Stepwise edits to a nanobody that binds a Chitinophaga secreted protein

The target is a secreted protein (Por secretion system target) from Chitinophaga: MDQWSFILVASQLAGIFSVGEKAYTIRQDGAYANRFEISVAGDKVRGPVILTVLNDQHIPVRIIPFEPSSFASAQKVQLTGLPSGKYIFNFSLTGKAGEKAFEIRQE
The starting nanobody, with residues numbered sequentially along the chain: QVQLQESGGGLVQAGGSLRLSCAASGSISSMARVGWYRQAPGKQRELVAHSILGRVTYYADSVKGRFTISRDNAKNTVYLQMNSLKPEDTAVYYCNAIRLLRDGEVENYWGQGTQVTVSS

In silico complex, binder last:
Amino acid sequence: MDQWSFILVASQLAGIFSVGEKAYTIRQDGAYANRFEISVAGDKVRGPVILTVLNDQHIPVRIIPFEPSSFASAQKVQLTGLPSGKYIFNFSLTGKAGEKAFEIRQE
Amino acid sequence: QVQLQESGGGLVQAGGSLRLSCAASGSISSMARVGWYRQAPGKQRELVAHSILGRVTYYADSVKGRFTISRDNAKNTVYLQMNSLKPEDTAVYYCNAIRLLRDGEVENYWGQGTQVTVSS
């Protein structure tokens, strides 16, 4: 049994790896706390892609639809005009959405 | 300018149903997001349900499977169907609609709220 077979079995039991689902990352810029980079791993993105930014009361303050083909490369987003504070990023990919929180500071 | 007015609230026994309506004075079909919030006495306002671009739908865990958000663009109306109501659903319910502006900015519209009271 090679290492790859063990990793697949472990991911089924522990949920460490995702198989067959698209993965995405949202990275906040280290120098500019209102700038973000969004990447989608894998094959061509199909279907609607929407970033919703909500304040800490879950009220949307930005709604950014993306063309799916744009994710052939990382997408850069700069959120100007928002008060500094905590925000929730709801990233919807193919009808499923994940949420991550970020602290935004304006320049 | 869009104004929102909620209706359909009232007193209902636990296990009952209510349908809330939110009538808009302008086109609802142009709204990127419609949503319902509620606020019980002494508590913070919480998101109950929303629909973004007609494709992303969210329900709070406490209402999932019991509440349904929908809209009728021809009637400029957003609905919240509330089934299997519980006393903990007692709150003022607020309609929210969001118009998408340039560069992802939004314009928020709120109704005045409608009271829902669920008796045990």
């Amino acid at each position: 049994m090679d290492q790859w077979s063990f990793i697949l079995v472990a991911s089924q039991l522990a949920g460490i790896f995702s198989v067959g689902e698209k993965a995405y990352t949202i990275r906040q810029d280290g120098a500019y706390a209102n700038r973000f980079e969004i990447s989608v791993a894998g094959d061509k993105v199909r279907g609607p892609v929407i970033l919703t930014v909500l304040n800490d009361q879950h009220i949307p303050v930005r709604i950014i639809p993306f063309e799916p083909s744009s994710f052939a490369s990382a997408q850069k987003v700069q959120l100007t005009g928002l008060p500094s504070g905590k925000y929730i990023f709801n990233f919807s990919l193919t009808g499923k959405a994940g949420e991550k929180a970020f602290e935004i500071r304006q320049e | 300018q869009v104004q929102l007015q909620e209706s359909g609230g009232g007193l209902v026994q636990a296990g009952g149903s209510l349908r809330l309506s939110c009538a808009a004075s302008g086109s609802i079909s142009s709204m990127a997001r419609v949503g319902w919030y509620r606020q019980a006495p002494g508590k913070q306002r919480e998101l109950v349900a929303h629909s973004i671009l007609g494709r992303v739908t969210y329900y709070a865990d406490s209402v999932k499977g019991r509440f349904t958000i929908s809209r009728d663009n021809a009637k400029n109306t957003v609905y919240l169907q509330m089934n299997s109501l519980k006393p903990e659903d007692t709150a003022v319910y607020y309609c929210n609609a969001i118009r998408l502006l340039r560069d992802g900015e939004v314009e928020n519209y709120w109704g005045q709220g409608t009271q829902v009271t669920v008796s045990s």

Every structure and every verdict on binding below is computed, not measured in an experiment.

The first design pairs L100->W with D103->Y, both in CDR3. Per the model, the pair probably impairs recognition of the target, so the baseline stays as it was. In the baseline, the binder's L100 sits against the target's I63 and P65, while D103 only grazes the target's R62. The model does not place either new side chain reliably. L100 is a nonpolar residue on a nonpolar patch, and losing that defined contact may be part of the cost, but the two edits cannot be separated.

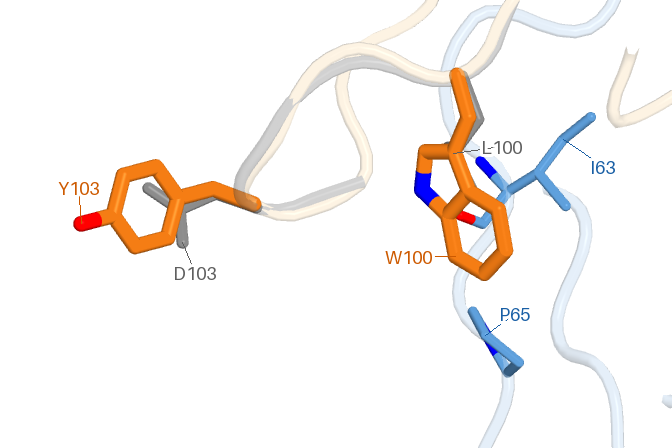
Close-up of L100->W and D103->Y near the target's I63 and P65, with the old side chains in gray, the new ones in orange and the target's residues in blue. These views use one predicted model apiece and draw its polar contacts as dashes; the text follows the consensus of the predictions, so the two can differ.

The second design carries V106->H, also in CDR3. For this variant, the predicted strength of binding shrinks sharply, and the edit is dropped. V106 in the baseline rests on the target's V61, R62 and I63. The histidine has no dependable position in the model. A likely reason is polarity: valine is nonpolar, like V61 and I63, whereas histidine is more polar and larger.

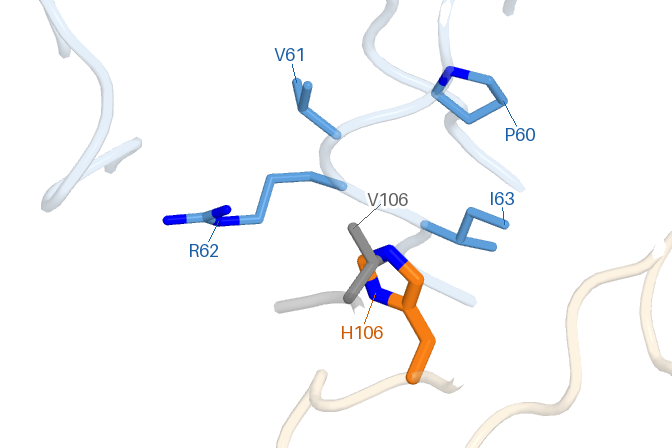
Close-up of V106->H near the target's P60, V61, R62 and I63.

If this binder is edited by G104->L, it is predicted to bind the target less strongly, and the baseline is kept. G104 lies in CDR3, where its backbone hydrogen-bonds with the backbone of the target's I63. With leucine, the model no longer gives this residue a trustworthy placement. Glycine has no side chain, so the added bulk may be hard to fit so close to the target's strand.

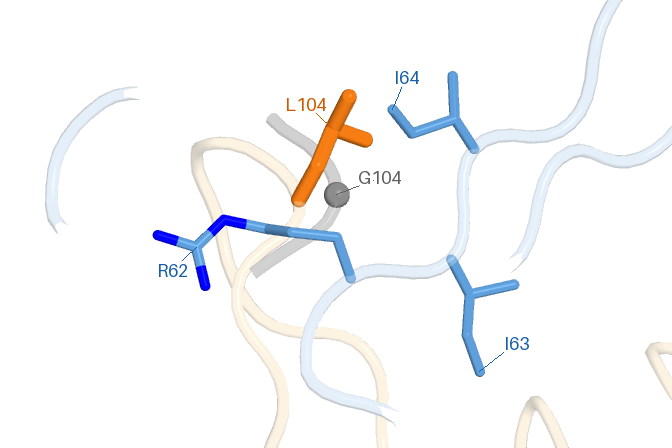
Close-up of G104->L near the target's R62, I63 and I64.

The R55->K variant looks like neither a better nor a worse binder than the baseline, according to the prediction, and it is not carried forward. R55 is in CDR2 and lies against the target's P48. Lysine makes the same contact. Both side chains are long and positively charged, which probably explains why so little changes.

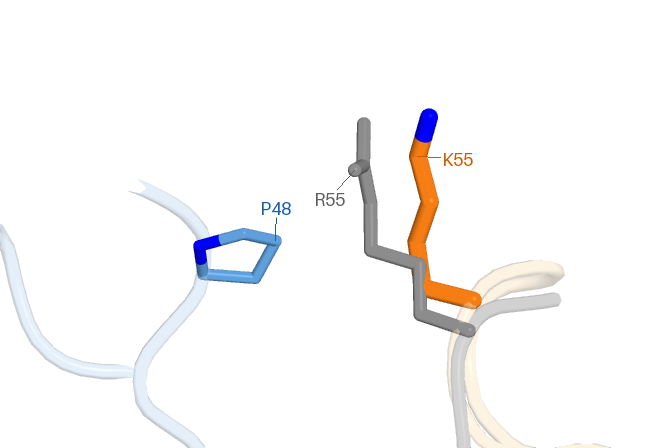
Close-up of R55->K near the target's P48.

Next comes the binder carrying V56->T, which is predicted to match the baseline in binding the target. The baseline does not change. V56, in CDR2, makes only slight contact with the target's I50 and S92, and threonine makes no lasting contact at all. Since there was little to lose here, the even result is unsurprising. Threonine is also close to valine in size.

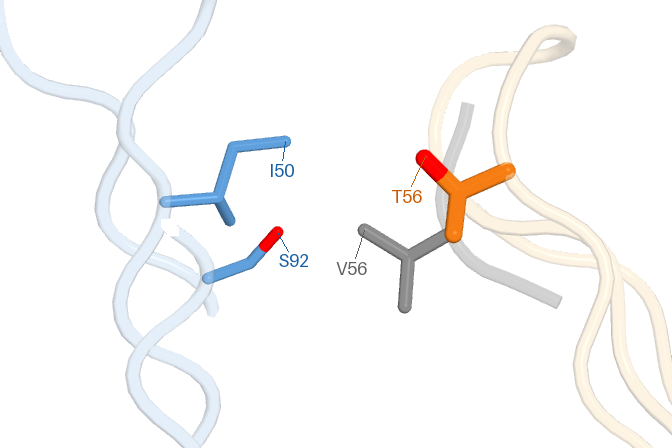
Close-up of V56->T near the target's I50 and S92.

Position 55 in CDR2 comes up again, this time with R55->I. Per the model, this edit probably enhances recognition of the target, and it becomes part of the baseline. The arginine touched only the target's P48, while the isoleucine touches both P48 and I50. Both of those target residues are nonpolar, so a nonpolar side chain probably suits them better than a charged one. Lysine, which keeps the charge, brought no such gain.

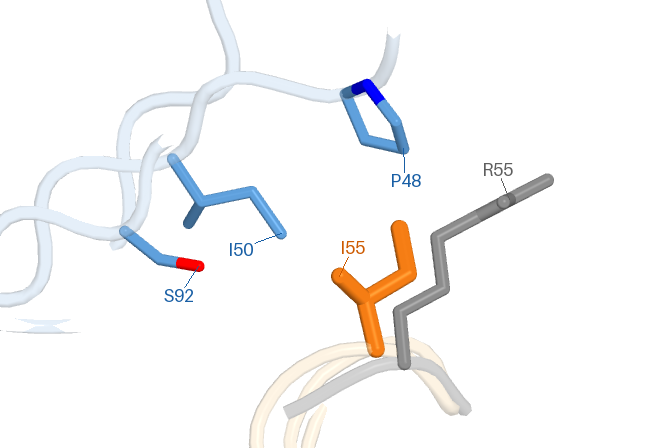
Close-up of R55->I near the target's P48, I50 and S92.

For the I98->V variant, in CDR3, the predicted strength of binding grows, and this edit too joins the baseline. Isoleucine and valine both rest on the target's P60, so the direct contact hardly differs. Elsewhere, the model now shows the side chains of the binder's R33 and N108 hydrogen-bonding to the target's backbone, at H58 and P60 respectively. The slightly smaller valine may leave room for this, though the contacts do not prove it.

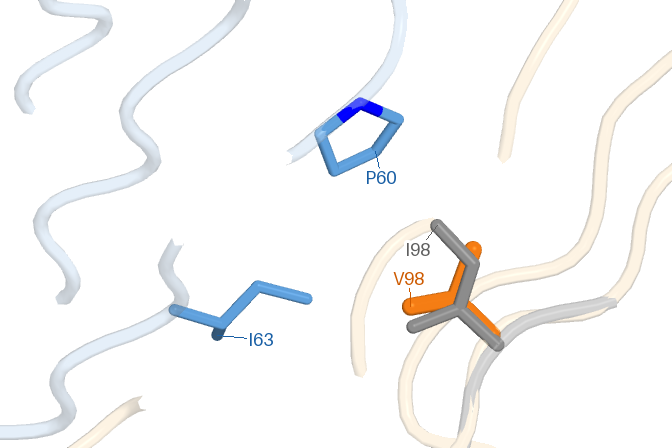
Close-up of I98->V near the target's P60 and I63.

If the new baseline is edited by G104->D, it is predicted to bind the target less strongly, and the edit is set aside. The backbone hydrogen bond with the target's I63 survives, and the aspartate side chain also touches the target's I64. Meanwhile, R33 loses its hydrogen bond to the backbone of H58. A negative charge set against a nonpolar isoleucine is a plausible cause of the drop.

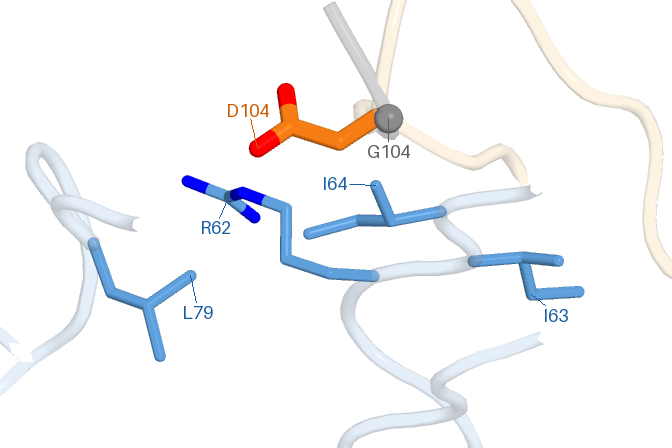
Close-up of G104->D near the target's R62, I63, I64 and L79.

The variant with L100->Q and V106->D, both in CDR3, looks like a much worse binder than the baseline, by prediction, and neither edit is kept. L100 had been resting on the target's I63 and P65, and V106 on V61, R62 and I63. Neither replacement has a settled position in the model. Both edits put a polar or charged side chain where a nonpolar one faced mostly nonpolar residues, which probably hurts, but their shares cannot be told apart.

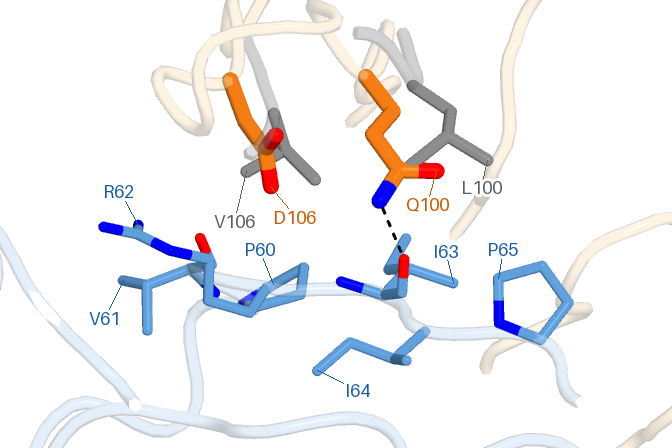
Close-up of L100->Q and V106->D near the target's P60, V61, R62, I63, I64 and P65.

The next binder carries E105->N and N108->E, again in CDR3, and it is predicted to underperform the baseline by a wide margin. The baseline stands. E105 lay against the target's R62, and N105 hydrogen-bonds to that same residue. N108, however, had hydrogen-bonded to the backbone of P60, and E108 only grazes I59. V98 also loses its contact with P60. The losses around P60 may outweigh the new bond at R62, although the pair leaves the blame unassigned.

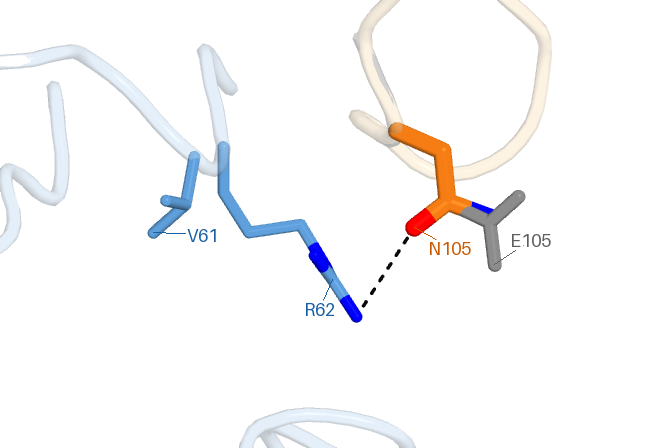
Close-up of E105->N near the target's V61 and R62.

Per the model, G104->N probably impairs recognition of the target, so glycine remains in the baseline. The backbone hydrogen bond with the target's I63 is still there, and the asparagine side chain adds contacts with I63 and I64. More contact does not mean a better prediction here. Asparagine is polar and those neighbors are not, which may be why the extra touching does not pay.

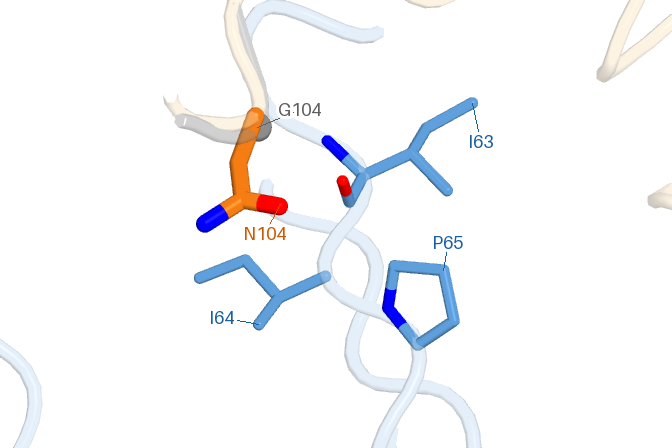
Close-up of G104->N near the target's I63, I64 and P65.

The next design combines A32->I in CDR1 with G104->I in CDR3. For this variant, the predicted strength of binding shrinks, and the baseline holds. I32 gains a contact with the target's I63, which A32 merely brushed. I104 keeps the backbone hydrogen bond with I63 and touches R62 and I64. In exchange, R33 loses its hydrogen bond to the backbone of H58, Y37 its contact with I59, and I52 its contact with T52. The added bulk may disturb these neighbors, but which edit is responsible is unclear.

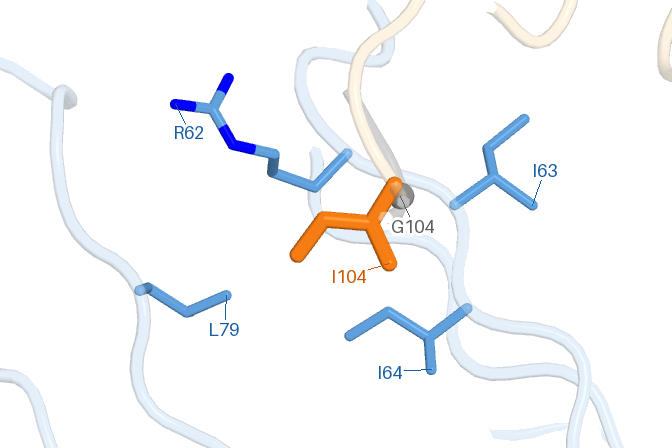
Close-up of G104->I near the target's R62, I63, I64 and L79.

If the baseline is edited by L53->F in CDR2 and N108->V in CDR3, it is predicted to bind the target about as strongly as before, and neither edit is adopted. F53 still rests on the target's I50, as L53 did. V108 gives up the hydrogen bond to the backbone of P60 and touches I59 instead, while I55 loses its contact with I50. Gains and losses may cancel, but the pair does not show how.

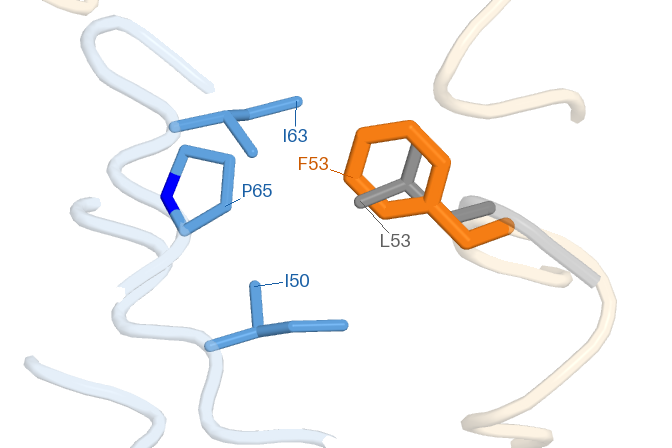
Close-up of L53->F near the target's I50, I63 and P65.

The variant with I55->M in CDR2 and V106->I in CDR3 looks like a worse binder than the baseline, again by prediction, and the baseline is unchanged. M55 keeps the target's P48 but loses I50. I106 keeps V61, R62 and I63 and adds P60, while V98 loses its own contact with P60. All these side chains are nonpolar, so polarity does not explain the result. Fit may matter, but the pair cannot show at which position.

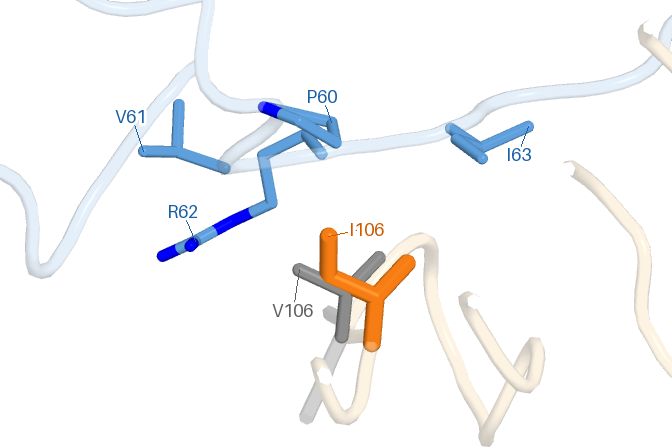
Close-up of V106->I near the target's P60, V61, R62 and I63.

Now the binder carries R33->I in CDR1 together with L53->F in CDR2, and it is predicted to outperform the baseline. Both edits are carried forward. R33 had touched P60 and hydrogen-bonded to the backbone of H58. I33 gives up that bond but rests on P60 and I63. F53 keeps I50 and adds I63, while I52 loses T52 and I55 loses I50. Extra nonpolar contact around I63 is the likely benefit, shared between two edits that were not tested apart.

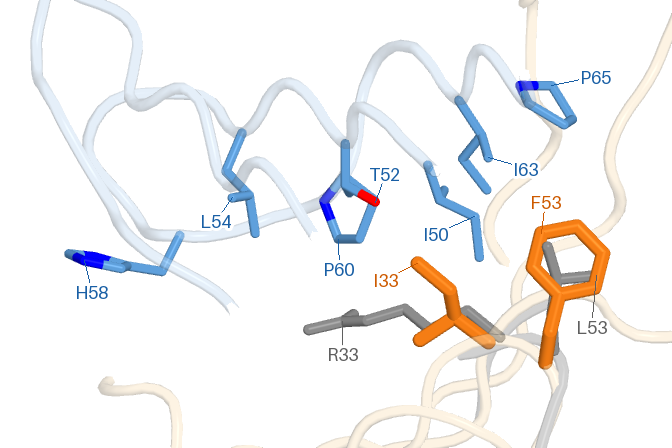
Close-up of R33->I and L53->F near the target's I50, T52, L54, H58, P60, I63 and P65.

Per the model, E105->L in CDR3 probably leaves recognition of the target intact, and the baseline keeps its glutamate. E105 now only skims the target's R62, and the leucine makes fuller contact with it. Glutamate carries a charge opposite to that of R62, while leucine offers only nonpolar surface. The even result suggests that neither feature counts for much here.

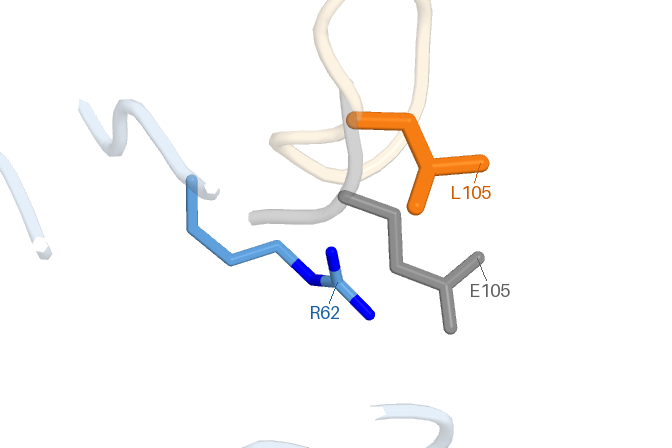
Close-up of E105->L near the target's R62.

For the I33->L variant, in CDR1, the predicted strength of binding persists, and the edit is not carried forward. Leucine rests on the target's P60 and I63, just as isoleucine does, and I52 regains its contact with T52. The two side chains are equally nonpolar and the same size, which probably accounts for the tie.

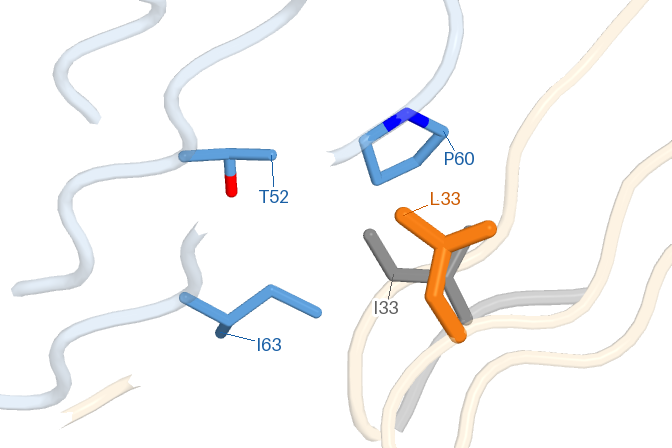
Close-up of I33->L near the target's T52, P60 and I63.

If the baseline is edited by Y58->P in CDR2 and G104->N in CDR3, it is predicted to bind the target just as strongly, and the baseline stays. Y58 barely reached the target's E99, and P58 makes no steady contact. N104 keeps the backbone hydrogen bond with I63 and touches I63 and I64. I52 gains T52, while I55 loses P48. The contacts do not explain why asparagine at 104 comes with no loss this time.

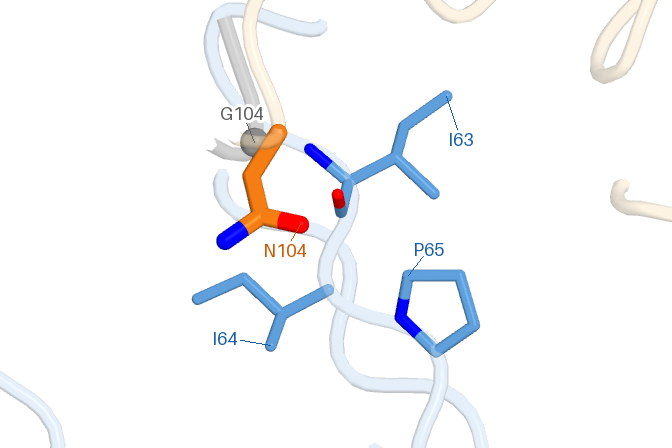
Close-up of G104->N near the target's I63, I64 and P65.

The design predicted to be best combines R55->I, I98->V, R33->I and L53->F, and its predicted binding is far stronger than that of the starting nanobody.

Best design: QVQLQESGGGLVQAGGSLRLSCAASGSISSMAIVGWYRQAPGKQRELVAHSIFGIVTYYADSVKGRFTISRDNAKNTVYLQMNSLKPEDTAVYYCNAVRLLRDGEVENYWGQGTQVTVSS

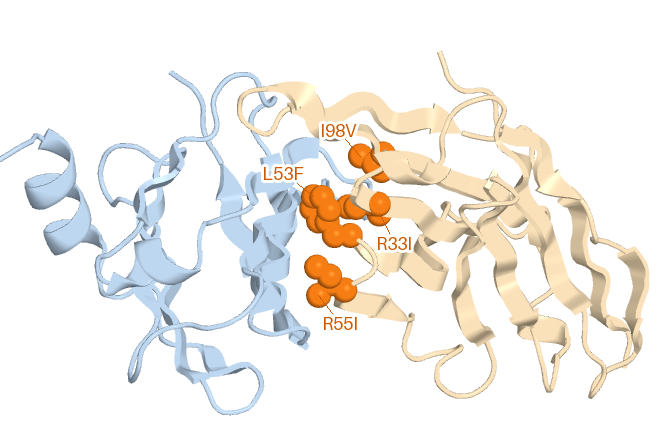
The whole complex, with the target in pale blue, the binder in pale orange and the side chains that differ from the start as orange spheres.

What this target wants, as far as the predictions go, is a mostly nonpolar binder surface. The target's P48, I50, P60, V61, I63 and P65 form the main nonpolar contacts. In CDR2, the predictions favor isoleucine over arginine or lysine at 55, facing P48 and I50. Phenylalanine at 53 and isoleucine at 33 are favored as a pair, and leucine serves equally well at 33. In CDR3, valine at 98 is favored over isoleucine against P60.

Valine at 106 looks important: histidine there is predicted to be very costly, and aspartate and isoleucine appeared only in pairs that lost ground. Leucine at 100 is best kept, though its replacements were likewise tried only in pairs. Glycine at 104 is the safest choice, since leucine, aspartate and asparagine each lowered the prediction on their own, even though asparagine held level alongside Y58->P. At 108, asparagine can hydrogen-bond to the backbone of P60. Valine was tolerated there alongside L53->F, while glutamate came with a large predicted loss in a pair.

Positions 56 and 105 look more forgiving, given the even results for threonine and leucine there. The main things to avoid are polar or charged side chains against the nonpolar patch and added bulk at 104. A new contact alone is no guarantee of a better prediction.